# Shaping a minibinder against a CheY-like receiver domain

Our target is a receiver domain from Flavobacteriaceae, either the chemotaxis protein CheY or a CheY-like domain that may belong to a larger protein.

Here is its sequence: MKIKNILLIDDSEIDNFINKSVLEKANMVENIIAKTSAKEALEYLSNTENEFPNIIFLDIRMPEMDGFEFLNECENFPDELKNKCVIFMLSSSIDPNDALRAEQHKVVKKYLTKPLTQSALENVVTYI

And here is our starting minibinder, 63 residues long: SRYRRQLIDFMERLIEKLKAMGEAGAYWLRRLEKSLSEYKRGKVSEREVKKLVVDVVDHLYGQ

Backbone model:
């Protein structure tokens, strides 16, 4: 079974490259889109010509708009779209307060540490 | 460039993880340190470095 659409949001192009490589190797995903800013990601999501993703992997520490601010902006999307999408935090932060804060959002299913792993992906598919 | 700096930073993070593994990380640590040095000196391409980085990540996090 393949996931149709994944969105990677991370200001680091190398982190996006590595995570995309792991996803491609797993061969579980049809389409992978990467954005290097929360603002660009929101623009992508707001464009009704784009398919809304099934999964978002979201970094916390990004310049200008961080992952928490992104999550707050996501509250403005219609419930119909949000109900078909799950968010996994994918961060290098080891601060437990970041994990607790992220998990207050209903759309956030789990807090993961970078980089994405094959084992984590096997677990991720259980939430779809 | 921004990507070059990001790649160097990522390699340095992997080096620290490999150092923490002691002998178990020694092979990949030596390869990665050499590649980082050569990349900084313009002796290897970004493509070659990225291939090695993928292999190291697979070693560290692959199942």

The site centres on a target helix that exposes hydrophobic Ile14, Phe17 and Ile18. Acidic Asp11, Glu13 and Asp15 lie toward one end and Lys25 toward the other, with a loop carrying Pro115 and Thr117 alongside. The binder meets this surface with its first and third helices.

Every structure and outcome we discuss is a computed prediction, untested by experiment. Each trial makes a change to the working design, meaning the best so far, and is judged against it.

## Trial 1: p.Gln6Met

We begin in the binder's first helix with p.Gln6Met, which ranks about the same. Glutamine hydrogen-bonds to the backbone of target Asp11 and Glu13 and rests against Ser12. Methionine instead leans on Glu13 and Ile14, and the binder shifts, its Lys50 now pairing with target Glu24. The new contacts may offset the lost ones. We keep Gln6.

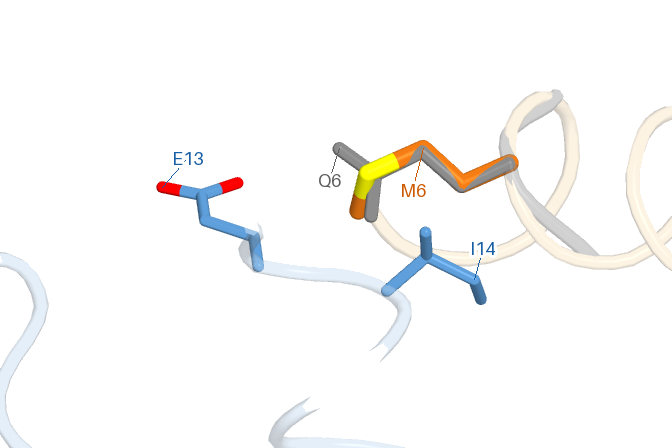
Here p.Gln6Met appears beside target Glu13 and Ile14, the old binder overlaid on the new pose, with the old side chain gray, the new orange and target residues blue. Only one of the repeated predictions is pictured each time, with dashes for its possible hydrogen bonds; some don't hold up in repeat predictions, and the text doesn't count them.

## Trial 2: p.Arg13Lys

Further along that helix, p.Arg13Lys leaves predicted affinity essentially unchanged. Arginine forms a salt bridge with target Asp15, while lysine finds no lasting partner, which suggests that the bridge contributes little. Arg13 stays.

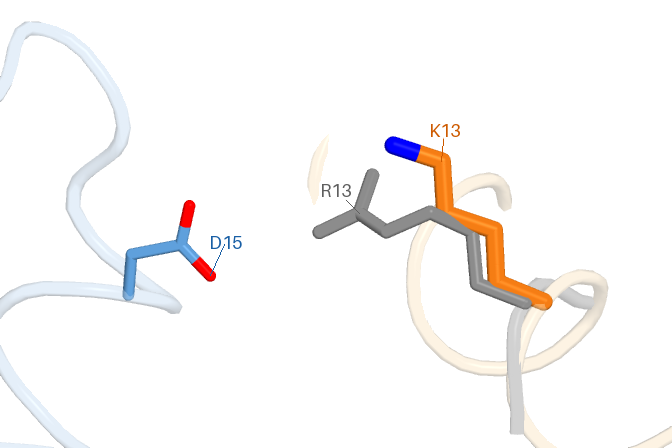
The p.Arg13Lys change is shown with target Asp15.

## Trial 3: p.Gln6Val

With p.Gln6Val, the design ranks lower. The binder cannot be placed with confidence, so we have no new contacts to read. Valine's side chain cannot make glutamine's hydrogen bonds, and its branching suits helices poorly; either could matter.

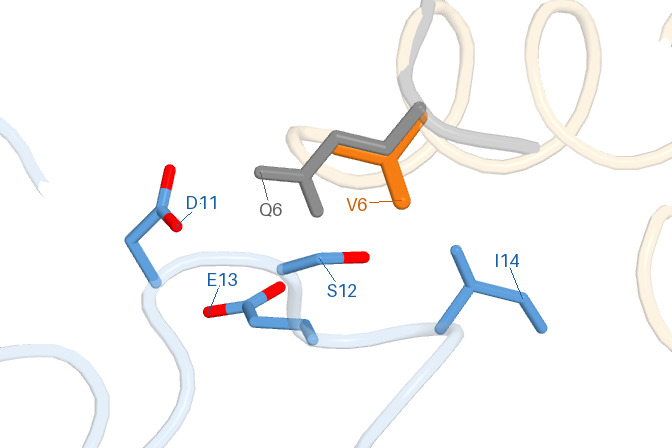
The p.Gln6Val variant is overlaid on the earlier pose, near target Asp11 through Ile14.

## Trial 4: p.Gln63Asn

At the binder's tail, p.Gln63Asn increases predicted affinity. Glutamine has no stable contact here, whereas asparagine nestles against target Gln118 and hydrogen-bonds to its backbone. Being one carbon shorter probably places the amide better. Asn63 joins the working design.

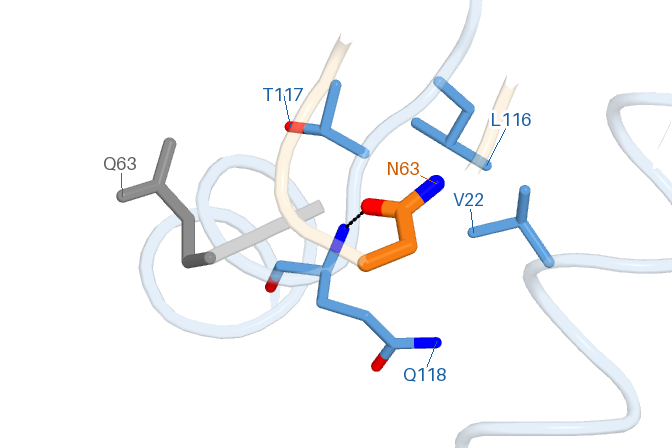
We see p.Gln63Asn near target Val22, Leu116, Thr117 and Gln118, with the old binder overlaid on the new pose.

## Trial 5: p.Leu7His

Back in the first helix, p.Leu7His ranks far lower. Leucine sits against target Ile14, a natural pairing of hydrocarbon side chains. With histidine, no reliable pose emerges, plausibly because a polar ring fits this greasy spot badly. We keep leucine.

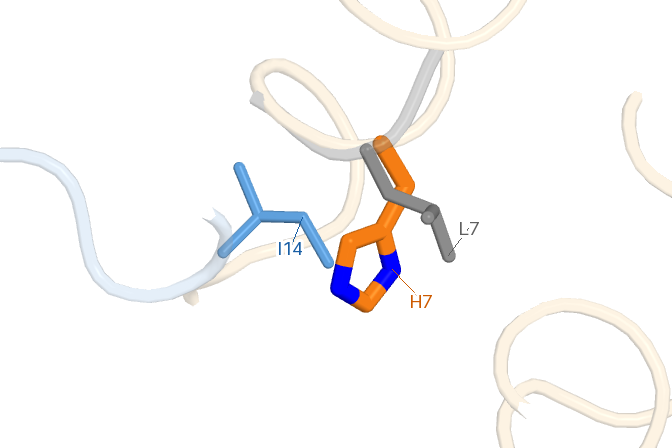
The p.Leu7His variant is superimposed on the earlier pose beside target Ile14.

## Trial 6: p.Gln6Arg

Predicted affinity decreases with p.Gln6Arg. Arginine keeps the hydrogen bond to the backbone of target Asp11 and adds a salt bridge to that residue, but gives up Glu13 and Ser12. Binder Arg2 also loses its bond to the Asp11 backbone. The new charge pair apparently fails to repay those losses.

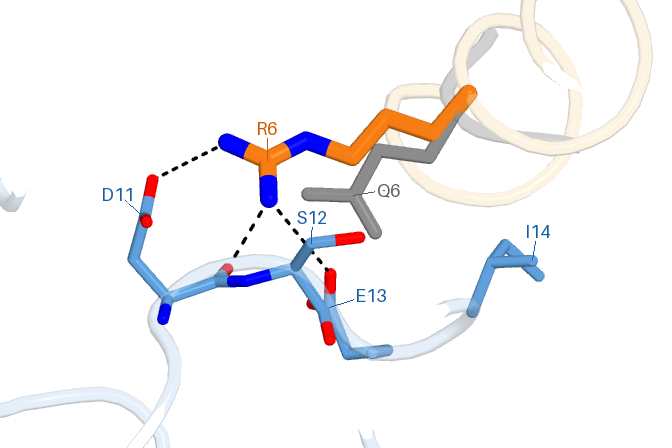
Target Asp11 through Ile14 are drawn around p.Gln6Arg.

## Trial 7: p.Gln6Tyr

At the same position, p.Gln6Tyr ranks much lower. The resulting pose is too uncertain to interpret, but a bulky, rigid ring seems unlikely to reproduce glutamine's fit against the target backbone. Gln6 remains.

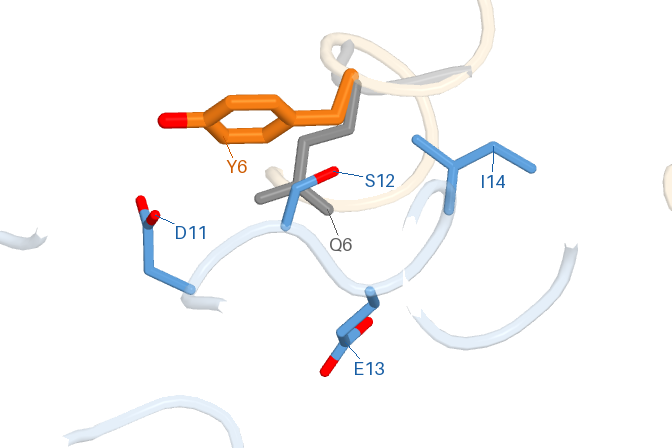
The p.Gln6Tyr variant is placed on the earlier pose, with target Asp11 through Ile14.

## Trial 8: p.Val57Trp

Now we move to the third helix, where p.Val57Trp ranks lower. Valine touches target Ile18, and tryptophan reaches Val22 and Pro115 as well. Notice, though, that binder Asn63 loses its hydrogen bond to target Gln118. The large ring may gain its reach by nudging the tail aside.

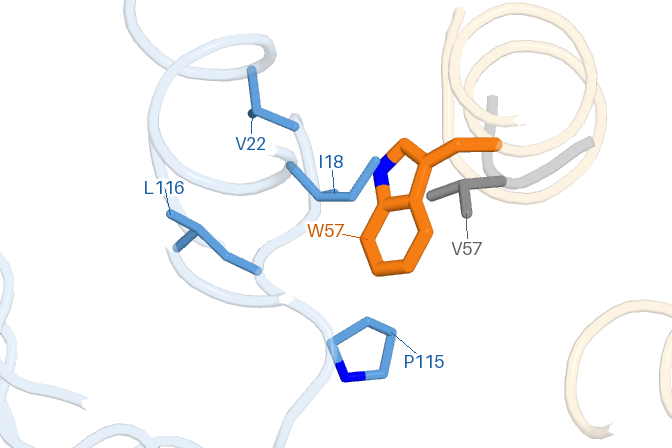
Here is p.Val57Trp among target Ile18, Val22, Pro115 and Leu116.

## Trial 9: p.Val54Tyr

One turn earlier, p.Val54Tyr decreases predicted affinity. Valine lies against target Phe17; tyrosine meets Ile18 and Ser21 instead, and binder Asn63 no longer packs against target Gln118. A compact side chain seems to seat this helix better, and both valines stay.

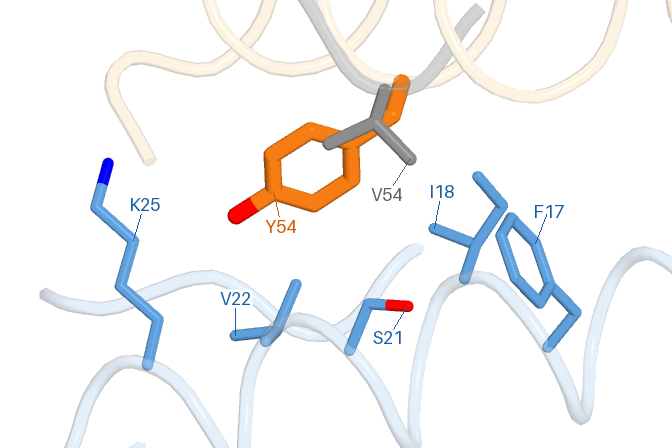
The p.Val54Tyr change appears with target Phe17, Ile18, Ser21, Val22 and Lys25.

## Trial 10: p.Lys50Met

Another turn back, p.Lys50Met ranks lower. Both side chains contact target Phe17, and methionine would seem a good partner for that ring. Yet binder Val54 loses Phe17, and binder Tyr61 loses target Thr117, so the cost may lie further along the helix. The change is set aside.

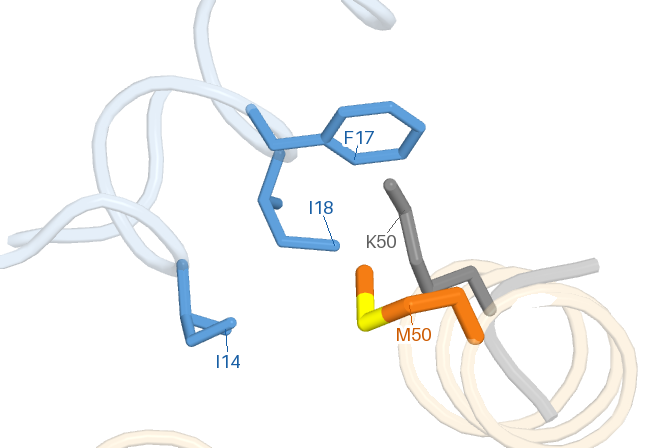
We see p.Lys50Met beside target Ile14, Phe17 and Ile18.

## Trial 11: p.Phe10Tyr

In the first helix, p.Phe10Tyr ranks higher. Both rings cover target Ile14 and Ile18, so the contacts do not explain the gain. Perhaps the added hydroxyl suits the polar rim of the patch. We carry Tyr10 forward with Asn63.

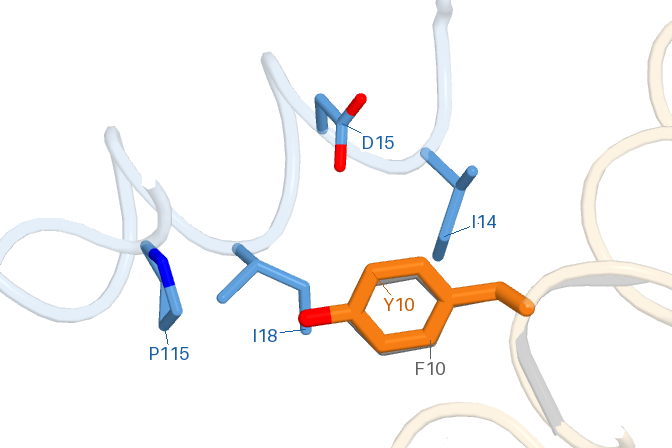
Target Ile14, Asp15, Ile18 and Pro115 are drawn around p.Phe10Tyr.

## Trial 12: p.Asp58Val

With p.Asp58Val in the third helix, predicted affinity decreases. A salt bridge to target Lys25 gives way to simple packing against it. Binder Gln6 and Val54 gain some packing, but Gln6 and Asn63 lose their hydrogen bonds to target Asp11 and Gln118, respectively. The charge pair may help hold the binder in register, and we retain Asp58.

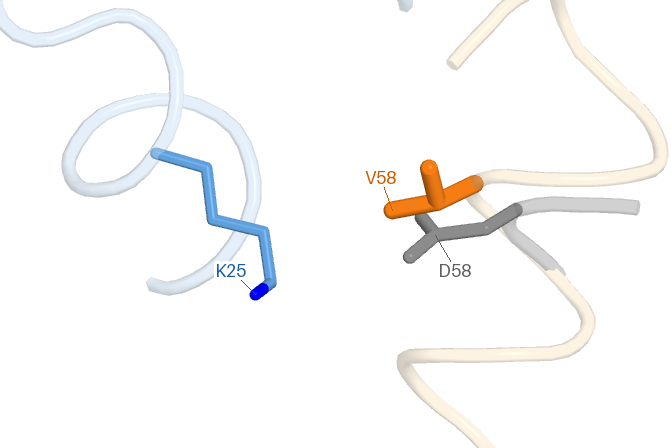
The p.Asp58Val change is shown with target Lys25.

## Trial 13: p.Tyr10Asn

Next, p.Tyr10Asn ranks far lower, and the binder has no dependable placement. Small, polar asparagine presumably cannot cover target Ile14 and Ile18 as the tyrosine ring does.

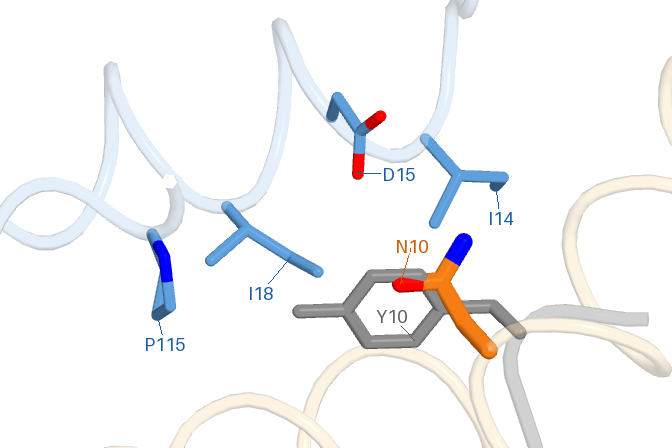
Here is p.Tyr10Asn with target Ile14, Asp15, Ile18 and Pro115.

## Trial 14: p.Gln6Met

We revisit p.Gln6Met, now alongside Tyr10 and Asn63, and the ranking holds roughly level. Methionine again trades hydrogen bonds for packing against target Glu13 and Ile14, and the binder moves. Its Tyr3 and Glu46 reach target Phe17 as Val54 leaves it. This looks like an alternative fit of similar quality, and the working design stands.

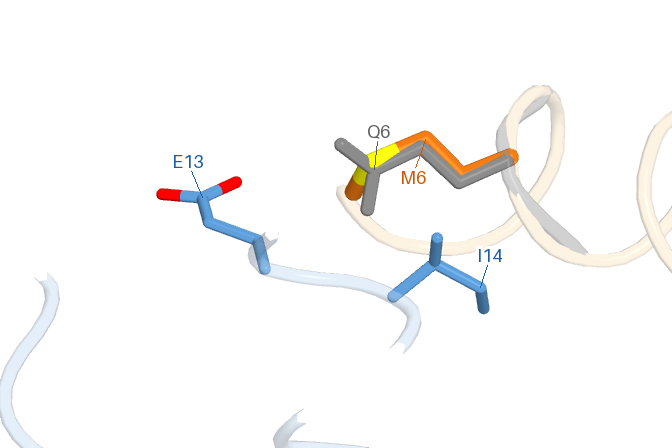
Target Glu13 and Ile14 accompany p.Gln6Met, with the old binder superimposed on the new pose.

## Trial 15: p.Gln6Asn

Shortening the side chain with p.Gln6Asn decreases predicted affinity. Asparagine only grazes target Ile14, and the bonds to the Asp11 and Glu13 backbone disappear. Binder Arg2 and Tyr3 lose contacts too. The same substitution that helps at the tail seems to leave the amide out of reach here.

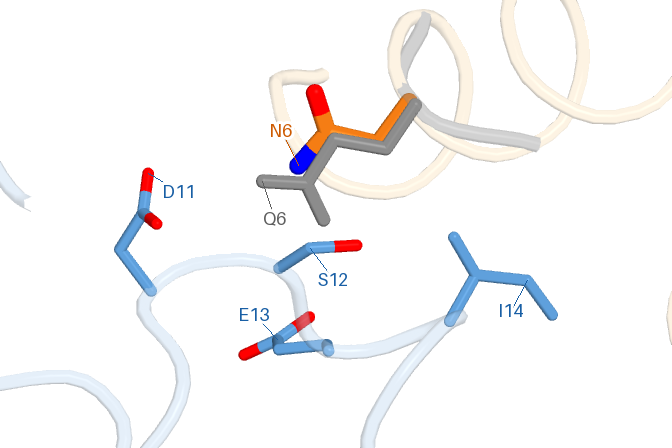
We see p.Gln6Asn near target Asp11 through Ile14.

## Trial 16: p.Tyr10Met

Predicted affinity decreases sharply with p.Tyr10Met. Methionine still touches target Ile14 and Ile18, and binder Val53 even gains contact with Ile18, so contacts alone cannot account for the drop. Taken together, the variants here suggest that a broad, rigid ring matters beyond hydrophobicity. Tyr10 stays.

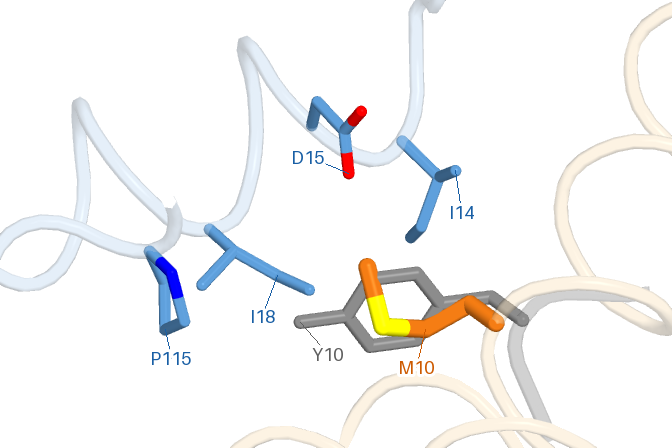
The p.Tyr10Met change appears among target Ile14, Asp15, Ile18 and Pro115.

## Trial 17: p.Lys50Glu

Reversing a charge in the third helix, p.Lys50Glu ranks higher. Glutamate rests against target Phe17 just as lysine does, leaving the gain unexplained by contacts. Methionine also removes the positive charge yet ranks lower, so the acid itself may help, perhaps by balancing nearby basic residues on the binder. We adopt Glu50.

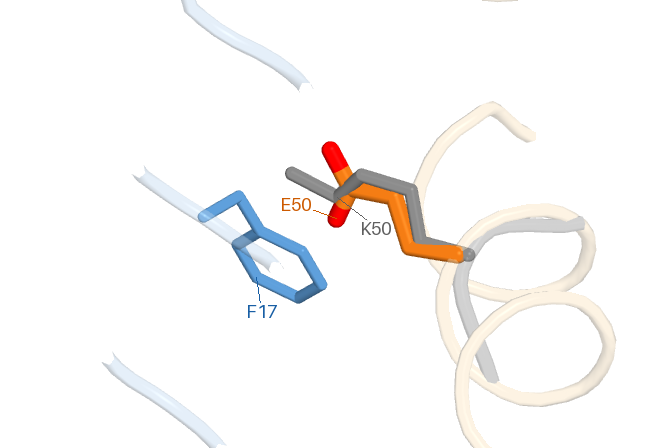
Target Phe17 is drawn beside p.Lys50Glu.

## Trial 18: p.Arg31Glu

In the second helix, p.Arg31Glu increases predicted affinity. Neither residue makes sustained contact with the target, so the effect is presumably indirect, possibly through less repulsion within a positively charged binder. Glu31 enters the working design.

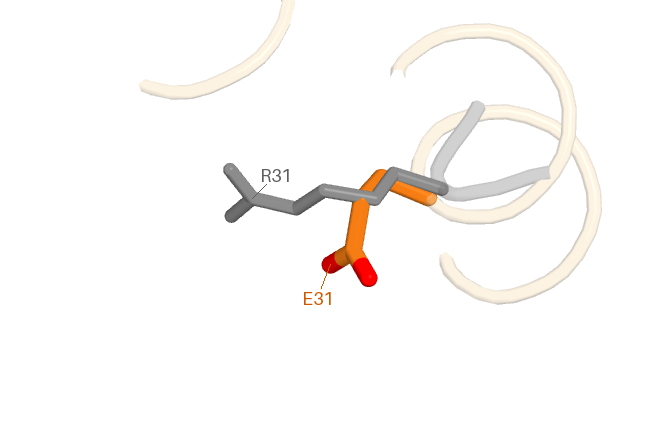
Here is p.Arg31Glu, with no target residue near enough to draw.

## The design with p.Phe10Tyr/p.Arg31Glu/p.Lys50Glu/p.Gln63Asn

Our best design overall combines p.Phe10Tyr/p.Arg31Glu/p.Lys50Glu/p.Gln63Asn. It ranks far higher than the start, and its interface is predicted with confidence.

Its sequence is: SRYRRQLIDYMERLIEKLKAMGEAGAYWLRELEKSLSEYKRGKVSEREVEKLVVDVVDHLYGN

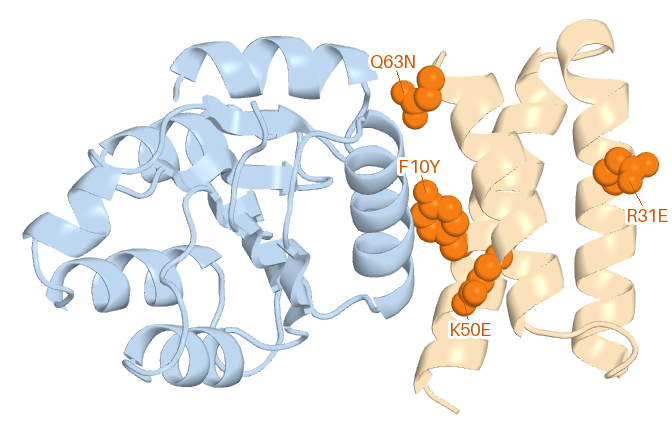
The whole final complex shows the target in pale blue and the binder in pale orange, with side chains that differ from the start as orange spheres.

So what does this target want from a binder? At the centre, the predictions favor well-fitted hydrophobic cover for target Ile14, Phe17 and Ile18: an aromatic ring at binder position 10, preferably tyrosine, with leucine at 7 and compact valines at 54 and 57.

Around that centre, they favor precise polar contacts: binder Gln6 to the backbone of target Asp11 and Glu13, binder Asp58 to target Lys25, and binder Asn63 to target Gln118. They also prefer glutamate at binder positions 50 and 31, for less certain reasons. Binder Arg2, Tyr3 and Tyr61 complete the interface but are never varied, while the Arg13 salt bridge appears dispensable.

The predictions weigh most heavily against losing the ring at position 10, or placing histidine at 7 or tyrosine at 6. They also discourage valine, arginine or asparagine at 6, methionine at 50, valine at 58, and large aromatics at 54 or 57, where new packing comes with lost contacts elsewhere.